Researcher: The target is an aspartyl protease from an unclassified Microcoleus: MIQGRFDEERNQVFFEISLVANDGELIFVDALLDTGFTGWLAMNSQDLDFNWPLVDDQYPMNTARGEGDFSIYIGTVQIDGQEFNVPVVVGDEIPEIIIGMEWLKTKRLVVDLVAGILSLG

The starting nanobody, numbered sequentially along its chain, is: QVQLVETGGGLVQAGGSLRLSCAASGSTSSINVIGWFRQAPGKEREFVATISWRGGSTYYADSVKGRFTISRDNGKNMVYLQMHSLKPEDTAIYYCAARTGLTSVTSLKNPYWGQGTQVTVSS

Structure prediction before any mutation:
Amino acid sequence: MIQGRFDEERNQVFFEISLVANDGELIFVDALLDTGFTGWLAMNSQDLDFNWPLVDDQYPMNTARGEGDFSIYIGTVQIDGQEFNVPVVVGDEIPEIIIGMEWLKTKRLVVDLVAGILSLG
Amino acid sequence: QVQLVETGGGLVQAGGSLRLSCAASGSTSSINVIGWFRQAPGKEREFVATISWRGGSTYYADSVKGRFTISRDNGKNMVYLQMHSLKPEDTAIYYCAARTGLTSVTSLKNPYWGQGTQVTVSS
Repeated sequence: MIQGRFDEERNQVFFEISLVANDGELIFVDALLDTGFTGWLAMNSQDLDFNWPLVDDQYPMNTARGEGDFSIYIGTVQIDGQEFNVPVVVGDEIPEIIIGMEWLKTKRLVVDLVAGILSLG
Repeated sequence: QVQLVETGGGLVQAGGSLRLSCAASGSTSSINVIGWFRQAPGKEREFVATISWRGGSTYYADSVKGRFTISRDNGKNMVYLQMHSLKPEDTAIYYCAARTGLTSVTSLKNPYWGQGTQVTVSS
């Protein structure tokens, strides 16, 4: 179980996770929890520096601004001391490092701003 | 611009303990990770431990795991390295380092560095 952070200025919930580069190097990132994203992990092309293997470089995806082309990589994520290999959606229009609904199929999300409880686990 | 000042170095006998402190000032809200590197005479600077500024995640070099603990005080912009079970091979200048972008926790590229503090472990 990991603790989340509520960003009052942005009105958004973040969880700190680790990304593991292909050479084993570890990077701590503050990931936006976005239940509107149906995948595992998304990031801006400018943030991609992990030498992860590319699976698809012209993956169409519908966004609020219309259909766009994205790249799919296989990335390595550490959460709560566990390592996961997941599809990563990469595109120039993605404003944050984002974690989505696929994580919630096996992990419980608690967002209770009244009680001040933010957890994923 | 981030300024880092280390304190707490000194001479200690093998098996002893020492606590290093790093005070950060300047544009501290931009810090992503902050931690410790060390350099023994005639050797390259090597990673020791790091902590994420906001989230508190920690990462340690294998050579110090279980003996060293990194921590932070969010309200005082302070980072600490608590060292236990010190060995002569821990003798080095210890440097505080801060980084503002997404980067490997062990990277030496373009951090802000402190001046260093000497730790000497006698047998």

Modeller: All structures and binding effects here are inferred by computation, not observed.

Researcher: G to H at position 55 and S to W at 57, in the binder's CDR2: keep or toss?

Modeller: Toss; predicted binding worsens greatly. G55 only grazes target E16, but S57 hydrogen-bonds to it and lies against target F28. The variant has no reliable placement, possibly because the rings crowd this spot.

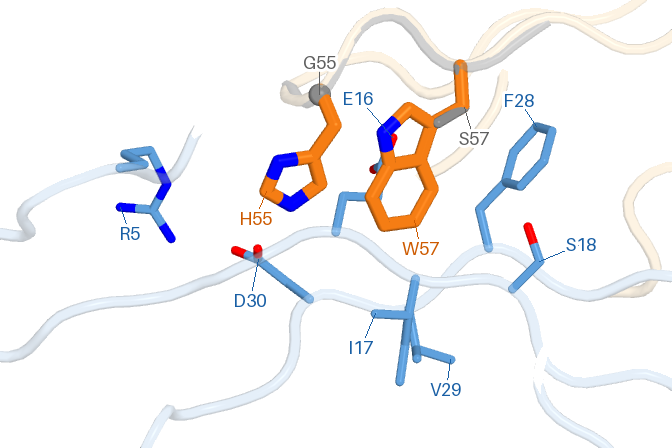
S57W and G55H overlaid on the earlier pose near target E16 and F28, with old side chains gray, new ones orange and target residues blue. Only one of the repeated predictions is pictured each time, with dashes for its possible hydrogen bonds; the text counts only contacts that most of the models share.

Researcher: If I introduce only S to F at 57, does binding go down?

Modeller: Yes, the prediction drops sharply, again without a dependable pose. Phenylalanine is bulky and its side chain cannot hydrogen-bond to target E16, which suggests this position needs something compact and polar.

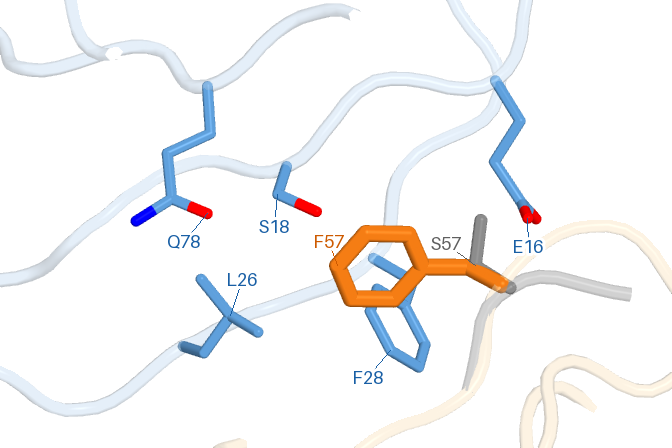
S57F overlaid on the earlier pose, near target E16, L26 and F28.

Researcher: Do R to M at 54 and L to V at 102 leave affinity intact?

Modeller: No, predicted affinity plunges, and the pose becomes uncertain. Methionine removes a positive charge near target R5, while valine shortens a CDR3 side chain that rests on target V29 and D47. Either could be responsible.

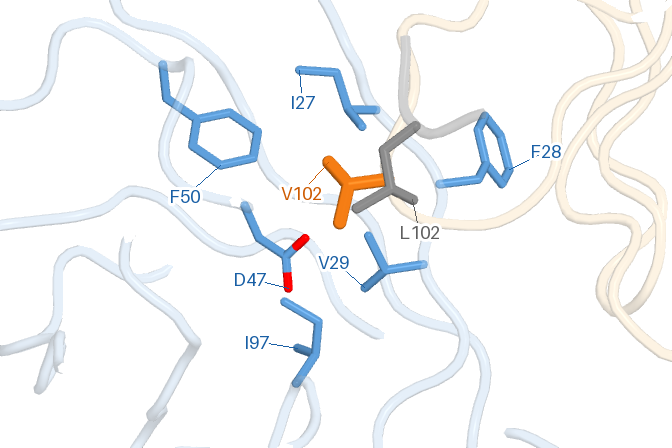
L102V near target V29, D47 and I97.

Researcher: Does S to V at 52, with G to R at 56, enhance binding?

Modeller: No, it greatly reduces modelled binding, leaving no trustworthy pose. S52 hydrogen-bonds to target E16 and touches target F28, while G56 merely brushes E16. Losing the serine hydroxyl may matter, though the large arginine could also interfere.

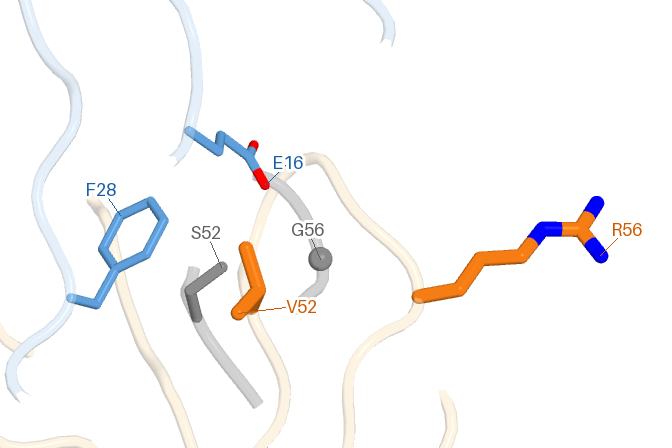
S52V and G56R near target E16 and F28.

Researcher: How does T to Y at 50, plus T to K at 106, compare with the reference?

Modeller: It falls far short in predicted affinity. T50 in CDR2 skims target F28, and T106 in CDR3 skims target E25. Lysine might seem to suit that glutamate, but the pair yields no credible pose to show what interferes.

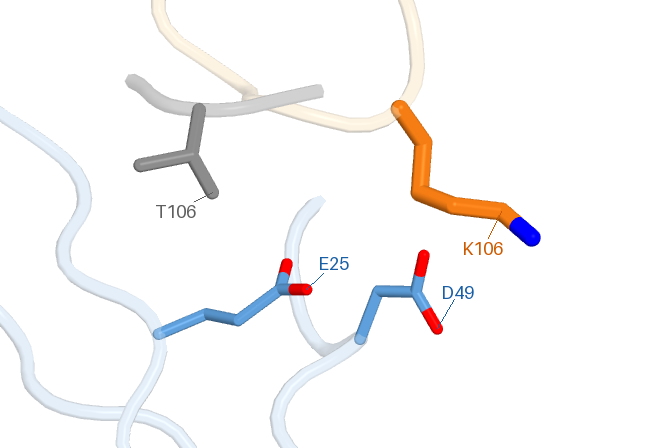
T106K overlaid on the earlier pose, near target E25 and D49.

Researcher: S to K at 52 and R to M at 54: keep or toss?

Modeller: Toss; computed binding is much worse, and the placement is unresolved. Lysine could in principle pair with target E16, but may be too long for serine's spot beside target F28. The effect of removing R54 cannot be separated out.

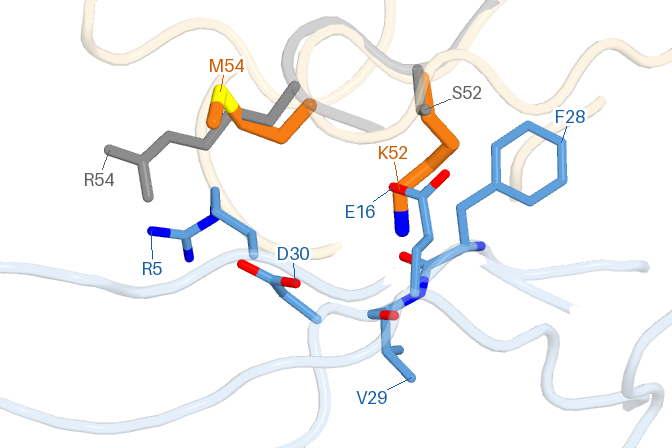
R54M and S52K near target R5, E16, F28 and D30.

Researcher: If I introduce G to Y at 56 and S to K at 104, does binding go down?

Modeller: No, it is predicted to rise. Y56 makes a backbone hydrogen bond with target E16. In CDR3, position 104 trades its hydrogen bond to target E25 for a salt bridge with target D23, and lies along target E25 and I27. Binder T106 now bonds to E25 instead. Lysine plausibly suits this acidic patch, though the changes share the credit. Both enter the reference.

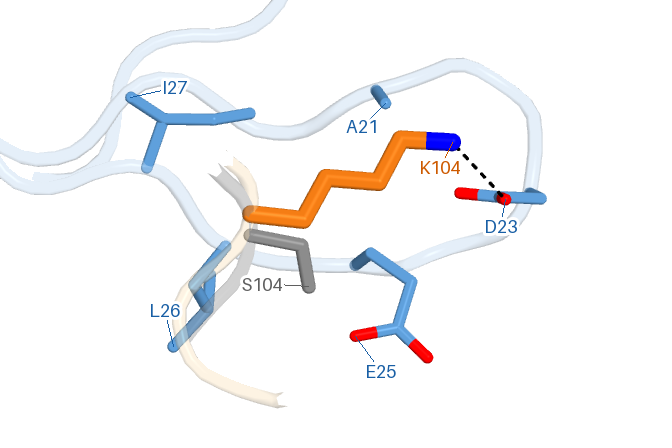
S104K near target D23, E25 and I27.

Researcher: Does T to A at 58 leave affinity intact?

Modeller: Yes, predicted affinity is about the same. Either residue makes only glancing contact with target F28, so this CDR2 side chain seems to contribute little. The reference keeps threonine.

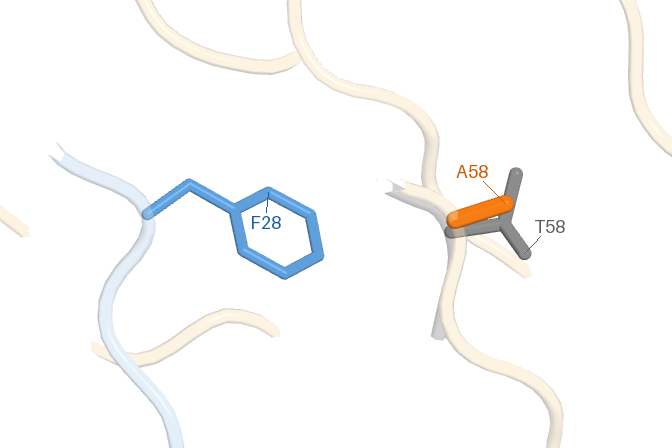
T58A near target F28.

Researcher: Does T to V at 50, with S to N at 57, enhance binding?

Modeller: Yes, it enhances modelled binding, and both carry forward. Valine keeps the contact threonine now makes with target F28, offering the ring a wholly nonpolar neighbour. Asparagine preserves the hydrogen bonds to target E16 and the F28 contact, and also nestles against E16. Either change could supply the gain.

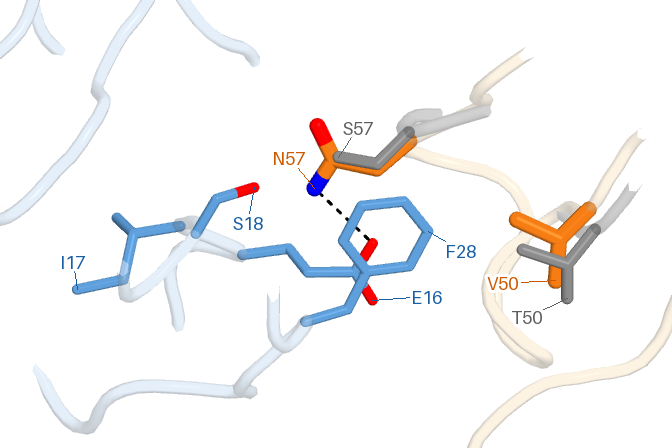
S57N and T50V near target E16 and F28.

Researcher: How does V to P at 50, plus Y to N at 56, compare with the reference?

Modeller: It falls short in the prediction. Proline largely loses target F28. Y56 by now leans on target Q3, R5 and E16, whereas asparagine keeps only E16, adding hydrogen bonds there. Binder R54 also loses a salt bridge it has formed with target D30. New contacts from binder N32 to the F28 backbone and binder L102 to target I97 apparently do not compensate.

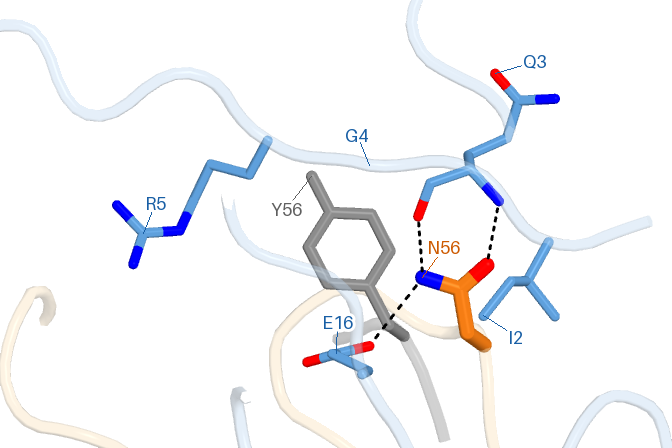
Y56N near target Q3, R5 and E16.

Researcher: I to L at 51: keep or toss?

Modeller: Toss; predicted binding worsens. Both residues hardly reach target F28, so the effect may be an indirect shift in CDR2. Binder R54 slips off target R5, and binder Y56 swaps close contact with target E16 for a backbone hydrogen bond.

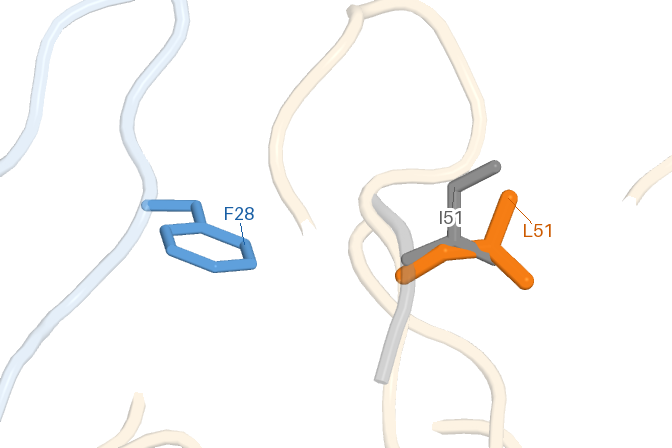
I51L near target F28.

Researcher: If I introduce V to I at 105 in CDR3, does binding go down?

Modeller: Yes, it is expected to drop steeply. Isoleucine keeps valine's backbone-to-backbone hydrogen bond with target L26 and still touches target L26 and F28. However, binder V50 loses its F28 contact. The extra carbon may disturb a tight fit, though the contacts hardly explain so large a loss.

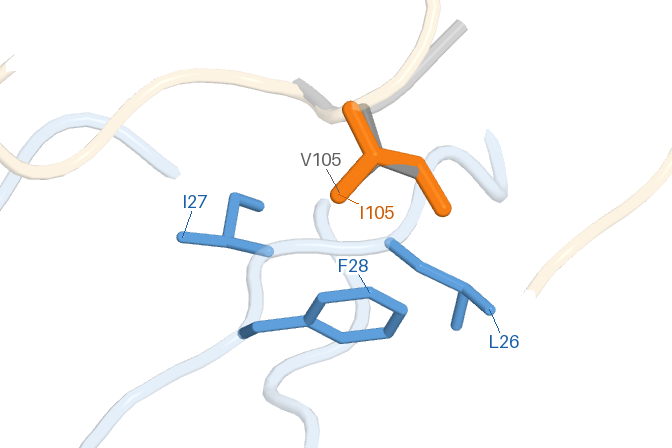
V105I near target L26, I27 and F28.

Researcher: Does R to A at 99 leave affinity intact?

Modeller: No, predicted affinity actually increases, and A99 joins the reference. Neither residue at this CDR3 position touches the target consistently, so the contacts do not explain the gain.

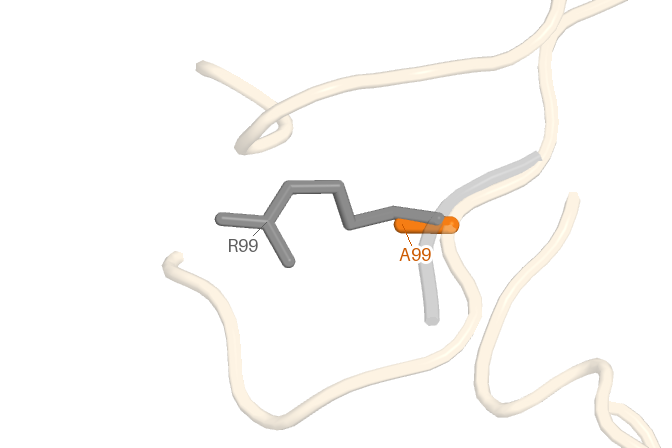
R99A, with no target residue close enough to be drawn.

Researcher: Does T to L at 103, with V to A at 105, enhance binding?

Modeller: No, it reduces computed binding severely, and no convincing pose remains. T103 only brushes target L26 and I27, whereas V105 sits firmly against target L26 and F28. Alanine may leave a gap there, though the leucine could contribute too.

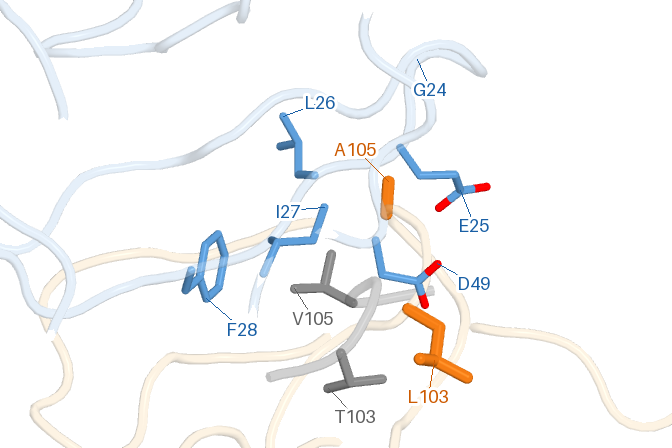
V105A and T103L overlaid on the earlier pose, near target L26, I27 and F28.

Researcher: How does N to W at 32, plus S to P at 52, compare with the reference?

Modeller: Its predicted affinity is far lower. In CDR1, asparagine only grazes target F28, while tryptophan bonds to that residue's backbone and contacts target V29 and D30. But proline, though still touching F28, loses serine's hydrogen bond to target E16, and binder N57 loses one too. Binder R54 leaves target R5, and binder Y56 trades close contact with E16 for a backbone bond. The disruption around E16 may outweigh the added surface.

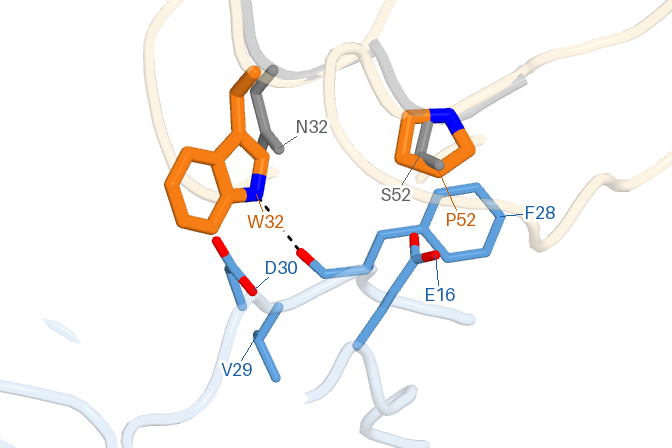
S52P and N32W near target E16, F28, V29 and D30.

Researcher: S to I at 52 and T to R at 106: keep or toss?

Modeller: Toss; modelled binding is far worse, with no settled pose. This removes two hydroxyl-bearing residues, one bonded to target E16 and the other to target E25. Isoleucine cannot replace the first, and arginine may be too long to replace the second.

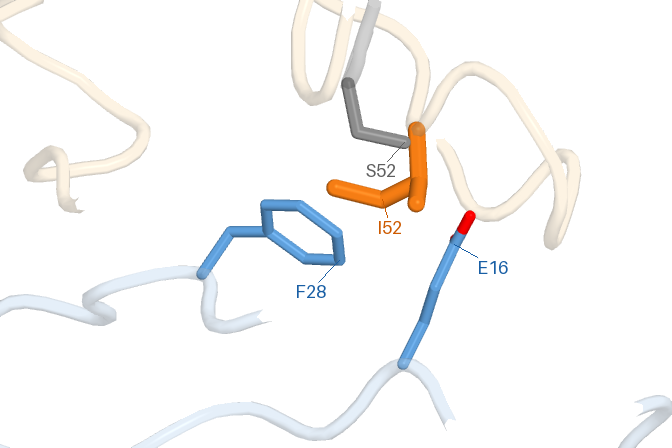
S52I near target E16 and F28.

Researcher: If I introduce R to E at 54 and K to Y at 104, does binding go down?

Modeller: Yes, it drops heavily in the prediction. Glutamate still touches target R5 and removes the like-charge pairing, but forfeits the salt bridge to target D30. Tyrosine lies against target A21, E25 and I27, but forfeits the bridge to target D23. Together, those bridges seem worth more than what replaces them.

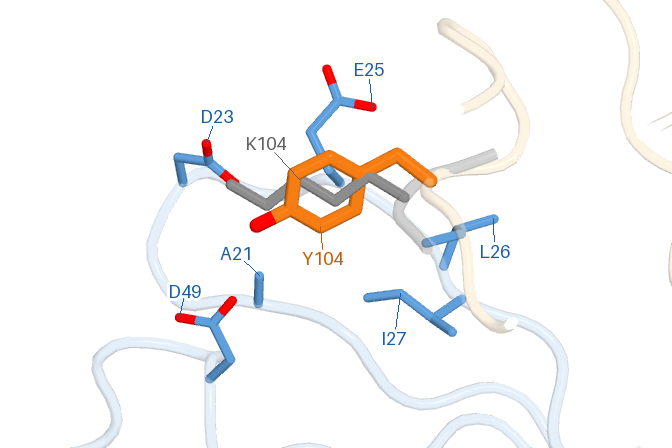
K104Y near target A21, D23, E25 and I27.

Researcher: Do S to I at 52 and T to I at 58 leave affinity intact?

Modeller: No, expected affinity falls a long way, and the pose is unreliable. T58 scarcely meets target F28 and tolerates alanine, so suspicion falls on losing the bond from S52 to target E16. Every step replacing S52 fares badly, although none changes it alone.

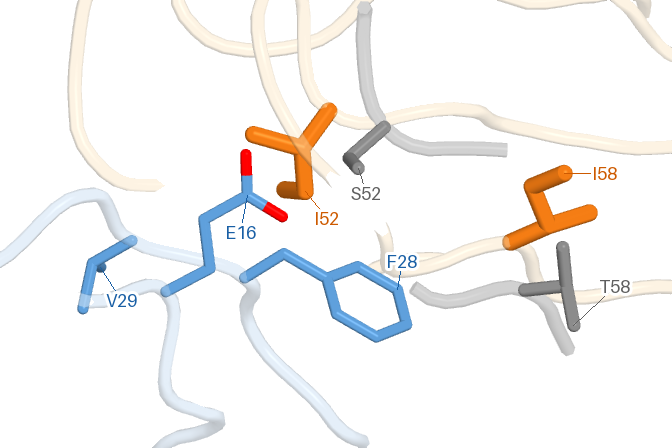
S52I and T58I near target E16, F28 and V29.

Researcher: Which design is best overall?

Modeller: The one carrying T to V at 50, G to Y at 56, S to N at 57, R to A at 99 and S to K at 104. It has a confidently modelled interface and far better predicted binding than the start: QVQLVETGGGLVQAGGSLRLSCAASGSTSSINVIGWFRQAPGKEREFVAVISWRGYNTYYADSVKGRFTISRDNGKNMVYLQMHSLKPEDTAIYYCAAATGLTKVTSLKNPYWGQGTQVTVSS

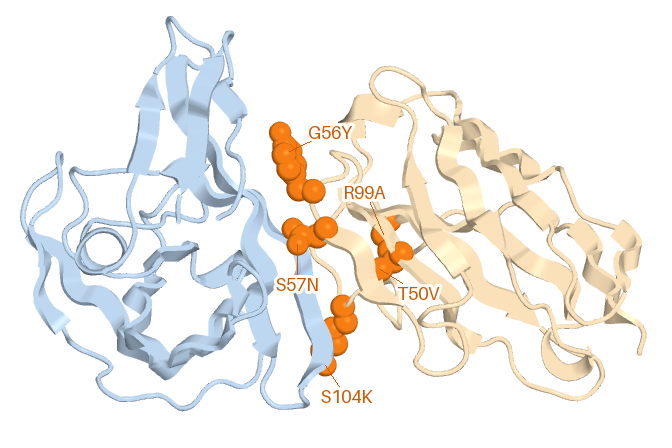
The final complex, with the target pale blue, the binder pale orange and the changed side chains as orange spheres.

Researcher: What does this target want from a binder?

Modeller: The predictions favor a close fit along the target strand carrying L26 and F28. Binder V33, V50 and V105 supply compact nonpolar contacts to F28, with V105 also bonding to the L26 backbone. Binder Y59 covers L26, and binder L102 meets target I27, V29 and D47.

Around that core, they favor small polar partners for the target's glutamates: S52 and N57 for E16, and T106 for E25. Positive side chains at binder 54 and 104 reach target D30 and D23, and tyrosine at 56 covers target Q3 and E16. Alanine is preferred to arginine at 99, for unclear reasons.

They argue against aromatic rings at 57, leucine at 51 and even slight enlargement of V105. On evidence from paired changes only, they also discourage replacing S52, shrinking V105 or giving up the salt bridges.